# Side-chain requirements for a minibinder against a glutaredoxin domain

The target is a glutaredoxin domain-containing protein from Ardenticatenales, and the binder is a helical miniprotein of 68 residues. Every structure and statement about binding here comes from computation, and none from experiment.

Target sequence: MNLFQRKRQRPFIYPTERRDIELVMYARTFGCWDQARAEAWLREHSIPYRVVDISREPGAAERLLHWVGYLSVPTFIIARPGEDEPIAPPEPLNGRRPRGLHRGTLITEPSNEQLLAFLLDHKLVAIADNELAV

Starting binder: QENLTRREMFMRTYRILREYVSPGELDDYLSQMRSMNARELRIFLDFIREQAAKEDRRRGRGGRRRRQ

Here is the predicted structure of the unmutated complex.
């Protein structure tokens, strides 16, 4: 049995048709490893996202500093299409470290696993049911 | 070059970055790169190449090459 054809036709993780919200990545022009890794993963799974470059977009660095406390990239938010602010205020940090913390409409410096959980929660991605996924 | 060593990928990434970022930023990148394994550094090199190409188009460097 040739399972490779099934995997190519039905990827394990795929973007949904949801378009009333948008994934926005606050980023730097040359970034860092966390930005490079997340971006590679998003592209591997064909997940749409929009970039806000904090060194070029007016106000972006200030907004990021307000939400996170430092200029942390990549930071992902859930926004209305074309908007650069979260659809609802991010949950407060409550003294916790920001890295990888799901704050409802915002997550900063996530692992690919944490980013997947964040996107599943917002129904921006889905997982295909196949025998290799268990 | 499909089978670059980690050292070769490191040096190529460094040579690209030094043309685009400040010396202080470069030191930060080198510190990050020292902690990457070969697979991670391949991903990072590919990313840096793409960002450099985008930046060249934005700065107009690519445009001067069409006549030279």

The site on the target comprises a loop from Thr29 to Cys32, a helical stretch presenting Trp33, Gln35, Ala36, Glu39, Ala40 and Arg43, and a separate loop residue, Arg56. Each mutant is made from, and compared with, the best design so far, called the working design.

## The surface around target Phe30 and Trp33

The first mutant combines Leu17 to Pro with Phe44 to Leu, and the predicted interaction is severely undermined. Binder Leu17, in helix 1, grazes target Phe30, while Phe44, in helix 3, rests against target Cys32, Trp33 and Ala36. The mutant cannot be placed reliably on the target. Proline may disrupt the helix and leucine may underfill the aromatic site, but their effects cannot be separated.

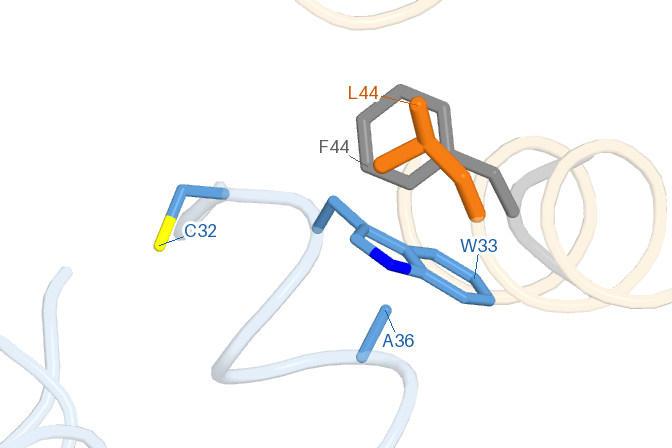
Phe44 to Leu, laid onto the earlier pose, with the old side chain gray, the new one orange and target Cys32, Trp33 and Ala36 blue. Throughout, dashed lines are the polar contacts of just the one model drawn; some don't hold up in repeat predictions, and the text doesn't count them.

Introduced into the working design, Ala52 to Phe greatly impairs predicted binding. The helix 3 alanine only brushes target Phe30, and with phenylalanine no dependable binding mode emerges. The contacts leave the cause unclear.

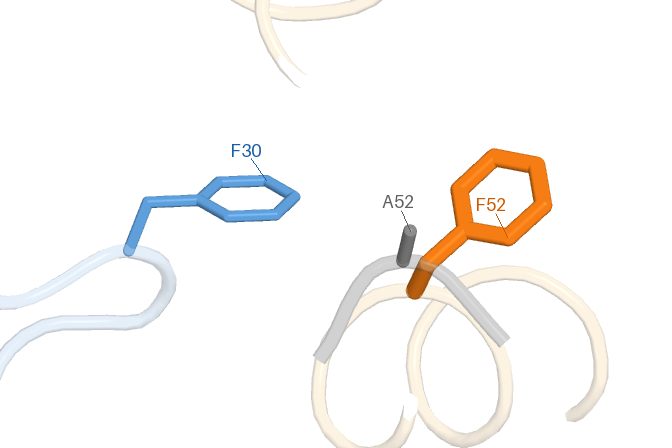
Ala52 to Phe beside target Phe30.

Glu55 to Gln counts as a loss for predicted binding. Both side chains lie against target Phe30, but only glutamate forms a salt bridge with target Arg56. Binder Phe47 also loses touch with Phe30. Because glutamine is similar in size, the missing charge is the likely cause.

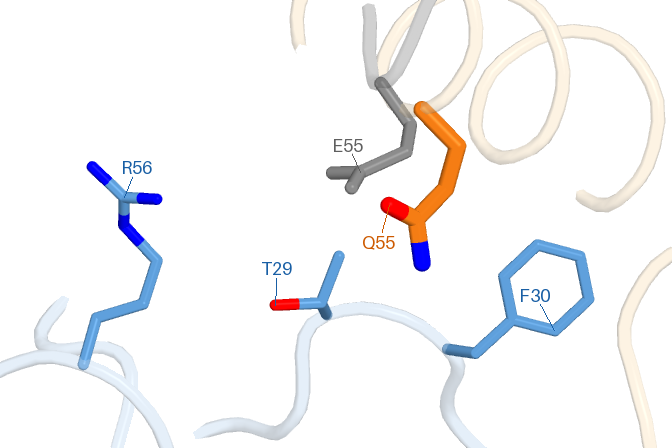
Glu55 to Gln with target Thr29, Phe30 and Arg56.

As far as predicted binding goes, Phe44 to Tyr is beneficial. The ring keeps its contacts with target Cys32, Trp33 and Ala36 and gains a hydrogen bond to the Gly31 backbone, plausibly through the added hydroxyl. Binder Gln32 now also leans on Trp33, although Tyr29 gives up its own bond to Gly31 and Phe47 leaves Phe30. Tyr44 is carried forward.

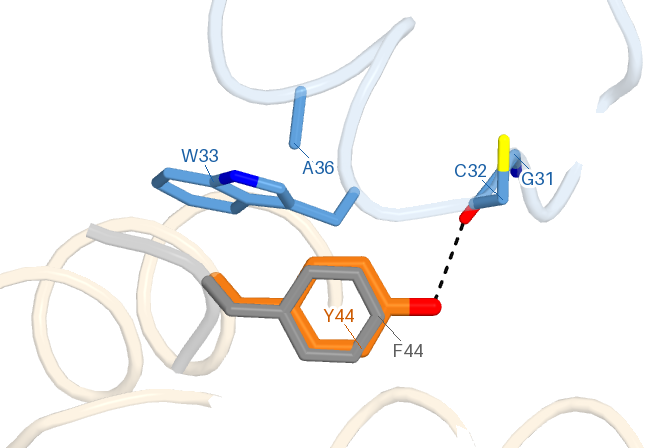
Phe44 to Tyr with target Gly31, Cys32, Trp33 and Ala36.

The mutant pairing Leu17 to Met with Arg58 to Met is predicted to bind far worse than the working design. Leu17 now sits against target Phe30, a contact methionine fails to hold, and binder Gln32 loses its packing with Trp33. At position 58, methionine still touches target Arg56 and removes a close pairing of positive charges. Any electrostatic relief appears to be outweighed.

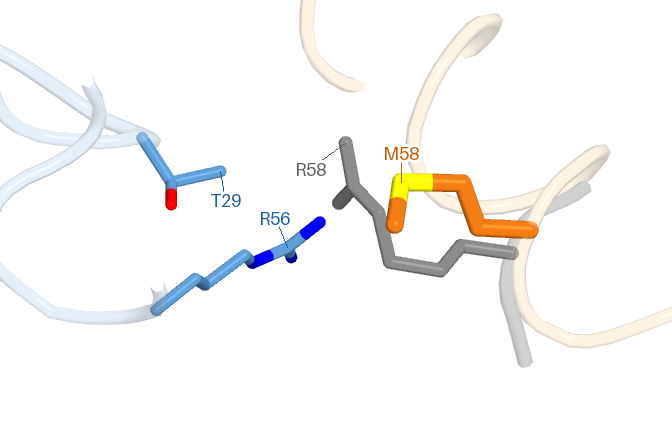
Arg58 to Met with target Thr29 and Arg56.

With Val21 to Ala and Phe47 to Met, the modelled interaction is weakened. Alanine cannot reach target Phe30 as the loop valine does. Phe47 covers target Gly31, Gln35 and Ala36, whereas methionine keeps Ala36 and shifts toward Glu39. Binder Gln51 gains contact with Thr29, but Gln32 loses packing with Trp33. Either mutation could be responsible.

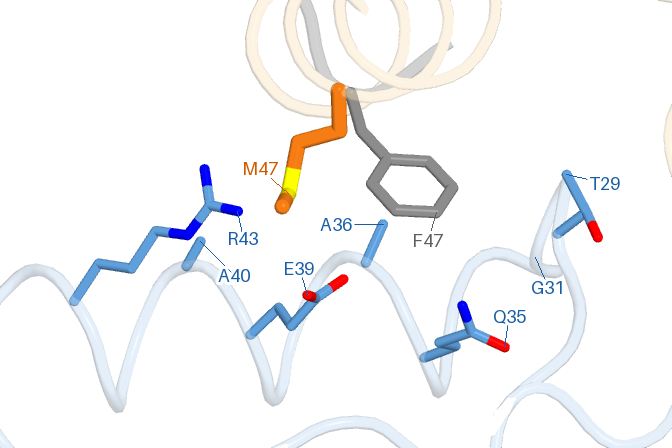
Phe47 to Met with target residues including Gly31, Gln35, Ala36 and Glu39.

## The target's Thr29 to Cys32 loop and the binder's periphery

Placed in the working design, Tyr14 to Arg boosts predicted binding. Neither residue at this helix 1 position makes lasting contact with the target, so the effect is presumably indirect. The only new contact is between binder Gln32 and target Cys32. Arg14 is retained.

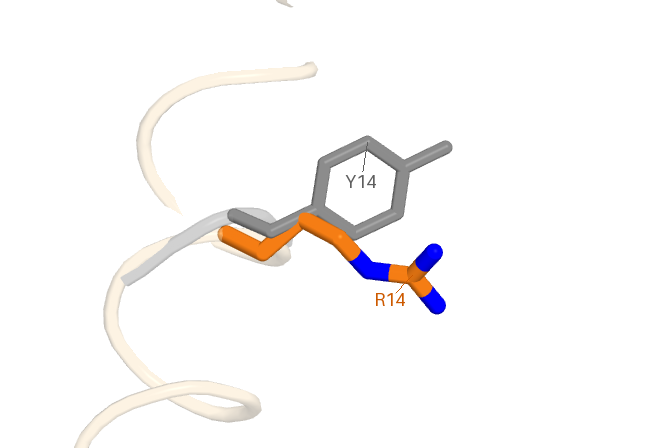
Tyr14 to Arg, with no target residue close enough to be drawn.

Tyr29 to His ranks as a heavy loss for predicted binding. In the working design, this helix 2 tyrosine lies against target Phe30 and hydrogen-bonds to its backbone. With histidine, the complex has no trustworthy arrangement. The shorter side chain may be unable to supply both interactions in this setting.

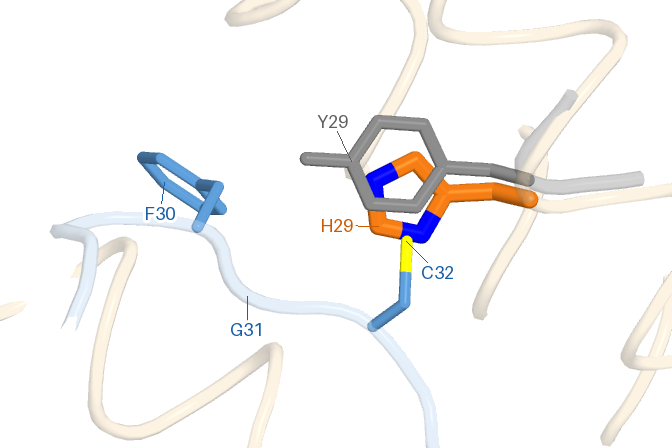
Tyr29 to His with target Phe30, Gly31 and Cys32.

For predicted binding, Gln51 to Ser together with Arg59 to Leu is beneficial. Gln51 has by now lost its initial hydrogen bond to the backbone of target Thr29 and only contacts Phe30. Serine makes both interactions, suggesting that a small hydroxyl group suits this loop. Position 59 stays off the target with either residue, though it may still contribute. Both mutations are kept.

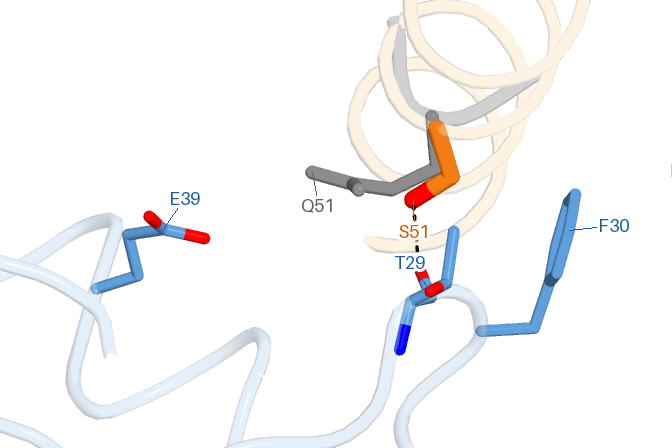
Gln51 to Ser with target Thr29, Phe30 and Glu39.

The Arg12 to Ala mutant is expected to bind about as well as the working design. Neither side chain engages the target from this point on helix 1, consistent with a dispensable charge. Arg12 stays.

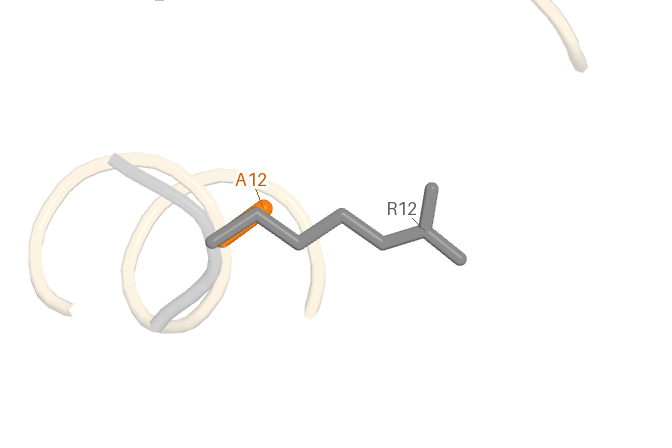
Arg12 to Ala, with no target residue within drawing range.

Owing to Glu40 to Phe, the computed interaction is undermined. Both residues meet target Trp33 from helix 3, and binder Glu55 gains a contact with Thr29, so no lost contact explains the decline. Placing another ring beside the tryptophan is evidently no guarantee of improvement.

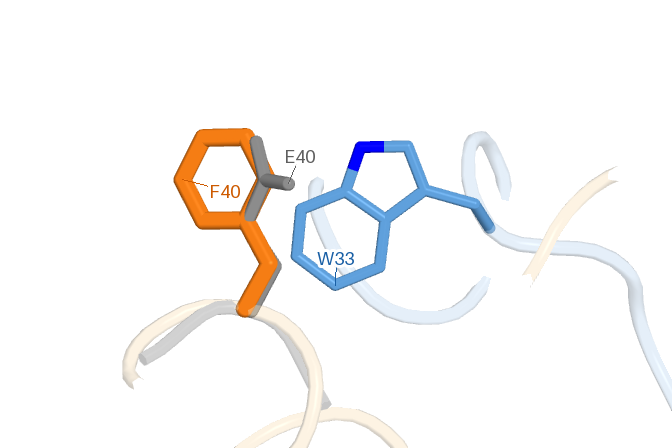
Glu40 to Phe beside target Trp33.

Substituted into the working design, Arg66 to Leu leaves predicted binding essentially unaltered. The position lies in the binder's flexible-looking tail, where neither residue holds a contact with the target. The mutation is not adopted.

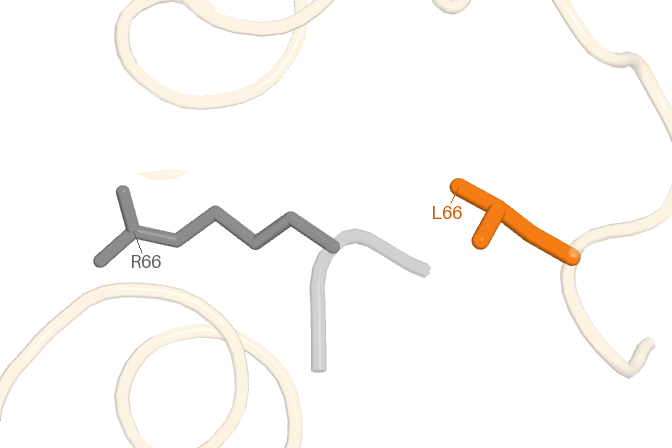
Arg66 to Leu, with the old binder laid onto the new pose and no target residue near enough to show.

## The flanks of target Phe30 and the contact with Arg56

Ala52 to Tyr combined with Glu55 to Gln amounts to a setback for predicted binding. Tyrosine, like alanine, only skims target Phe30, and glutamine again forfeits the salt bridge to Arg56. Binder Val21 loses Phe30, Gln32 loses its packing with Trp33, and Lys54 no longer lies near the like charge of Arg43. Since Glu55 to Gln was unfavorable alone, the tyrosine need not be at fault.

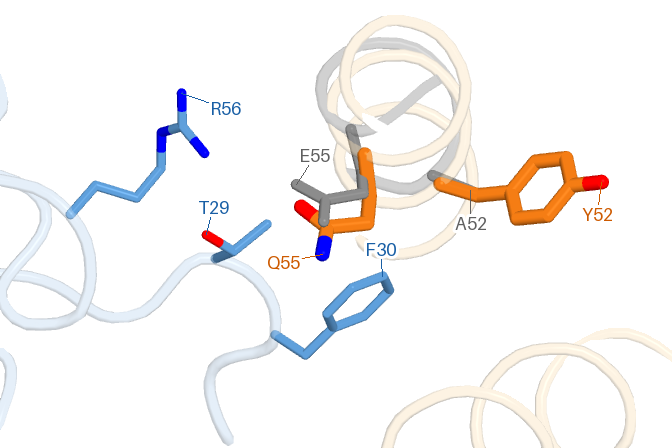
Ala52 to Tyr and Glu55 to Gln with target Thr29, Phe30 and Arg56.

In terms of predicted binding, Ala52 to Met is neutral. Methionine has the same marginal contact with target Phe30 as alanine. Its tolerance suggests that size alone does not explain the earlier phenylalanine result. Ala52 remains.

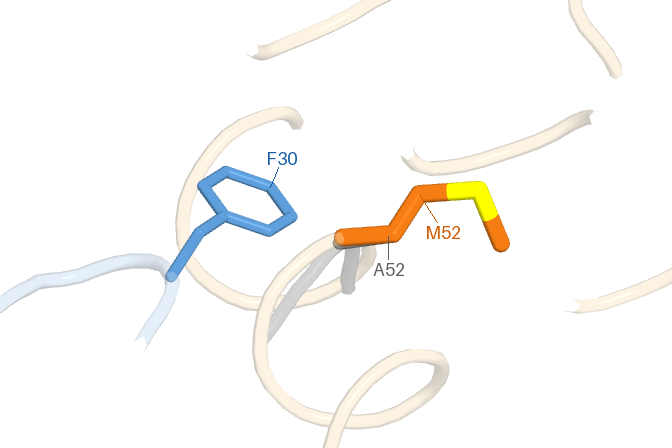
Ala52 to Met beside target Phe30.

The mutant carrying Tyr29 to His and Ser35 to Arg is a better predicted binder than the working design. Histidine stays against target Phe30 without tyrosine's backbone hydrogen bond, and position 35, also in helix 2, has no stable target contact before or after. Binder Phe47 regains Phe30, while Gln32 loses its packing with Trp33 and Tyr44 its bond to Gly31.

Both mutations are carried forward. The contrast with the earlier His29 mutant suggests that context matters, but Ser51 and Leu59 have also arrived since then, so Arg35 cannot be given sole credit.

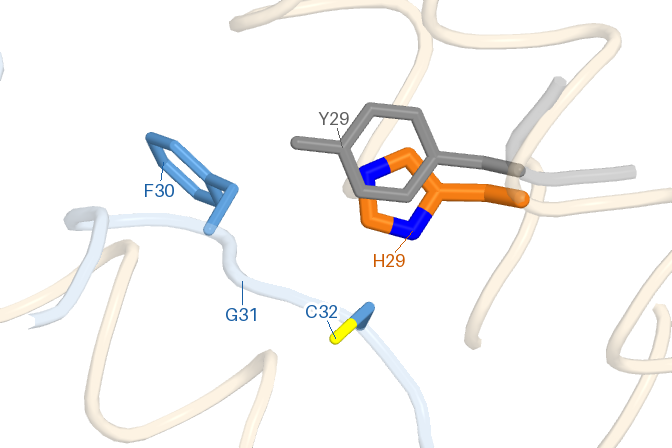
Tyr29 to His with target Phe30, Gly31 and Cys32.

Following Leu17 to Ile and Arg58 to Ala, the predicted interaction is greatly weakened. Isoleucine loses leucine's light touch on target Phe30, and binder Phe47 also leaves that ring. Alanine removes the like-charge pairing with target Arg56 but scarcely reaches it. Positions 17 and 58 have now twice fared badly when changed together, and which matters more is unresolved.

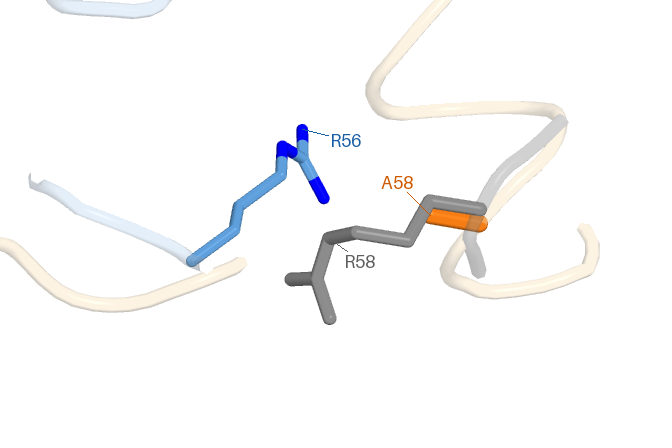
Arg58 to Ala beside target Arg56.

## Binder helix 3 against the target loop

Brought into the working design, Ser51 to Gln with Ala52 to Val sharply impairs predicted binding. Serine's bond to target Thr29 and both residues' contacts with Phe30 give way to a complex with no reliable geometry. Glutamine was accommodated in earlier designs, so the cause may lie in the changed background or in valine, whose branching is unfavorable in helices.

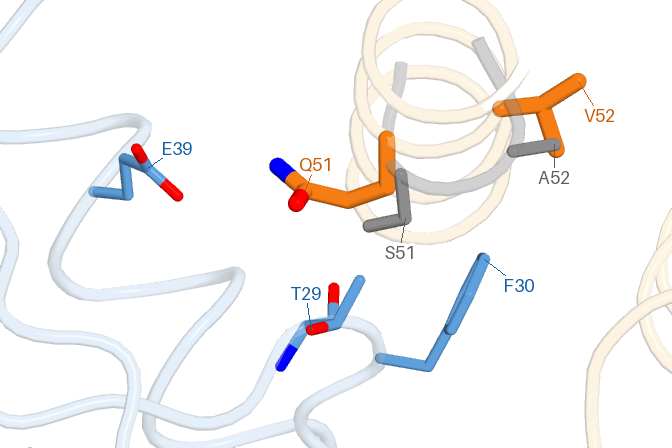
Ser51 to Gln and Ala52 to Val with target Thr29, Phe30 and Glu39.

Ser51 to Thr registers as a large loss for predicted binding. Threonine touches target Thr29 and Phe30 but lacks serine's hydrogen bond to the Thr29 backbone, perhaps because its extra methyl group misdirects the hydroxyl. Binder His29 and Phe47 both lose their packing with Phe30. New backbone bonds, from His29 to Phe30 and from Tyr44 to Gly31, do not compensate.

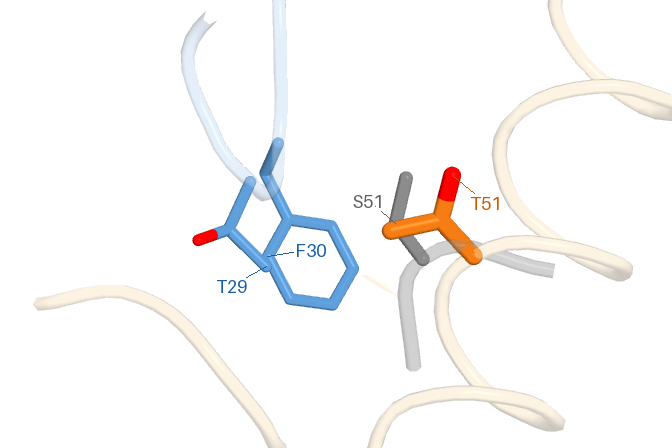
Ser51 to Thr with target Thr29 and Phe30.

Where predicted binding is concerned, Tyr44 to Phe with Ser51 to Thr is strongly detrimental. Phenylalanine preserves the contacts with target Cys32, Trp33 and Ala36, while threonine again lacks the bond to Thr29. Binder Phe47 loses Phe30 and Gln35, and Gln32 loses Cys32, although His29 and Ala52 gain interactions with Phe30. Thr51 alone is similarly damaging, so little can be inferred about position 44.

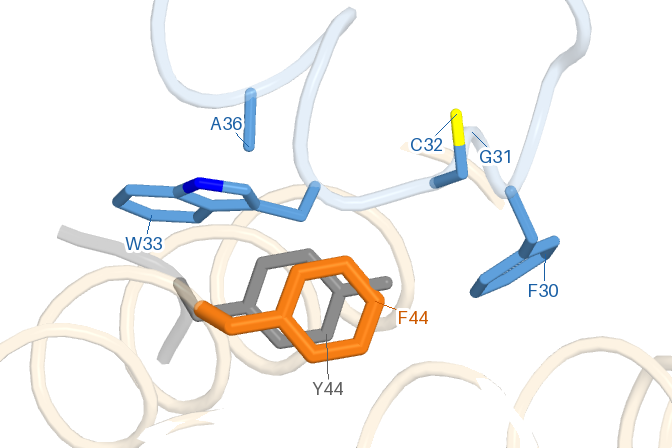
Tyr44 to Phe with target Phe30, Gly31, Cys32, Trp33 and Ala36.

## What the target asks of a binder

The best design overall carries Tyr14 to Arg, Tyr29 to His, Ser35 to Arg, Phe44 to Tyr, Gln51 to Ser and Arg59 to Leu. Its interface is modelled with confidence, and it is predicted to bind far better than the starting design.

Final binder: QENLTRREMFMRTRRILREYVSPGELDDHLSQMRRMNARELRIYLDFIRESAAKEDRRLGRGGRRRRQ

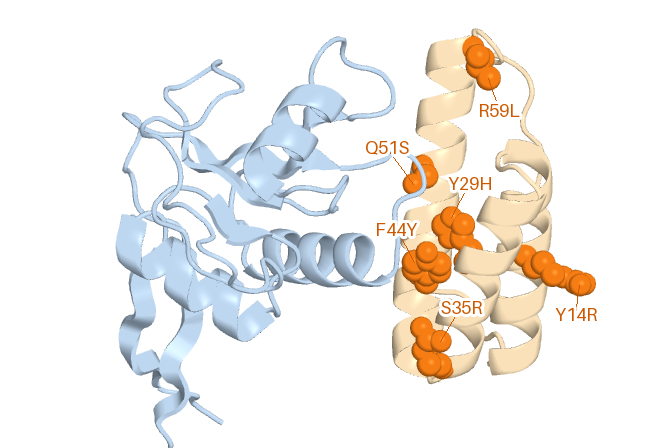
The final complex, with the target pale blue, the binder pale orange and side chains that differ from the start as orange spheres.

The predictions favor a binder that encloses the target's two aromatic side chains. Phe30 is surrounded by binder Tyr20, Val21, His29, Phe47, Ser51 and Glu55. Trp33 is met by Met36, Glu40, Ile43 and Tyr44, with Gln32 bonding to its backbone. At the edge, binder Glu50 pairs with target Arg43, though this salt bridge is never varied.

The clearest preferences are for tyrosine at binder position 44, a small unbranched hydroxyl at 51 to reach the Thr29 backbone, and a negative charge at 55 opposite Arg56. Arginine at 14 helps without direct contact, and histidine at 29 is favored only in the later context. Evidence from paired mutations supports keeping Leu17, Val21, Phe47 and Arg58, while positions 12 and 66 tolerate the changes tried.

The predictions disfavor threonine at 51, glutamine at 55, and phenylalanine at 40 or 52. They also caution against accepting new hydrogen bonds or relief of like charges when packing around target Phe30 is lost in exchange.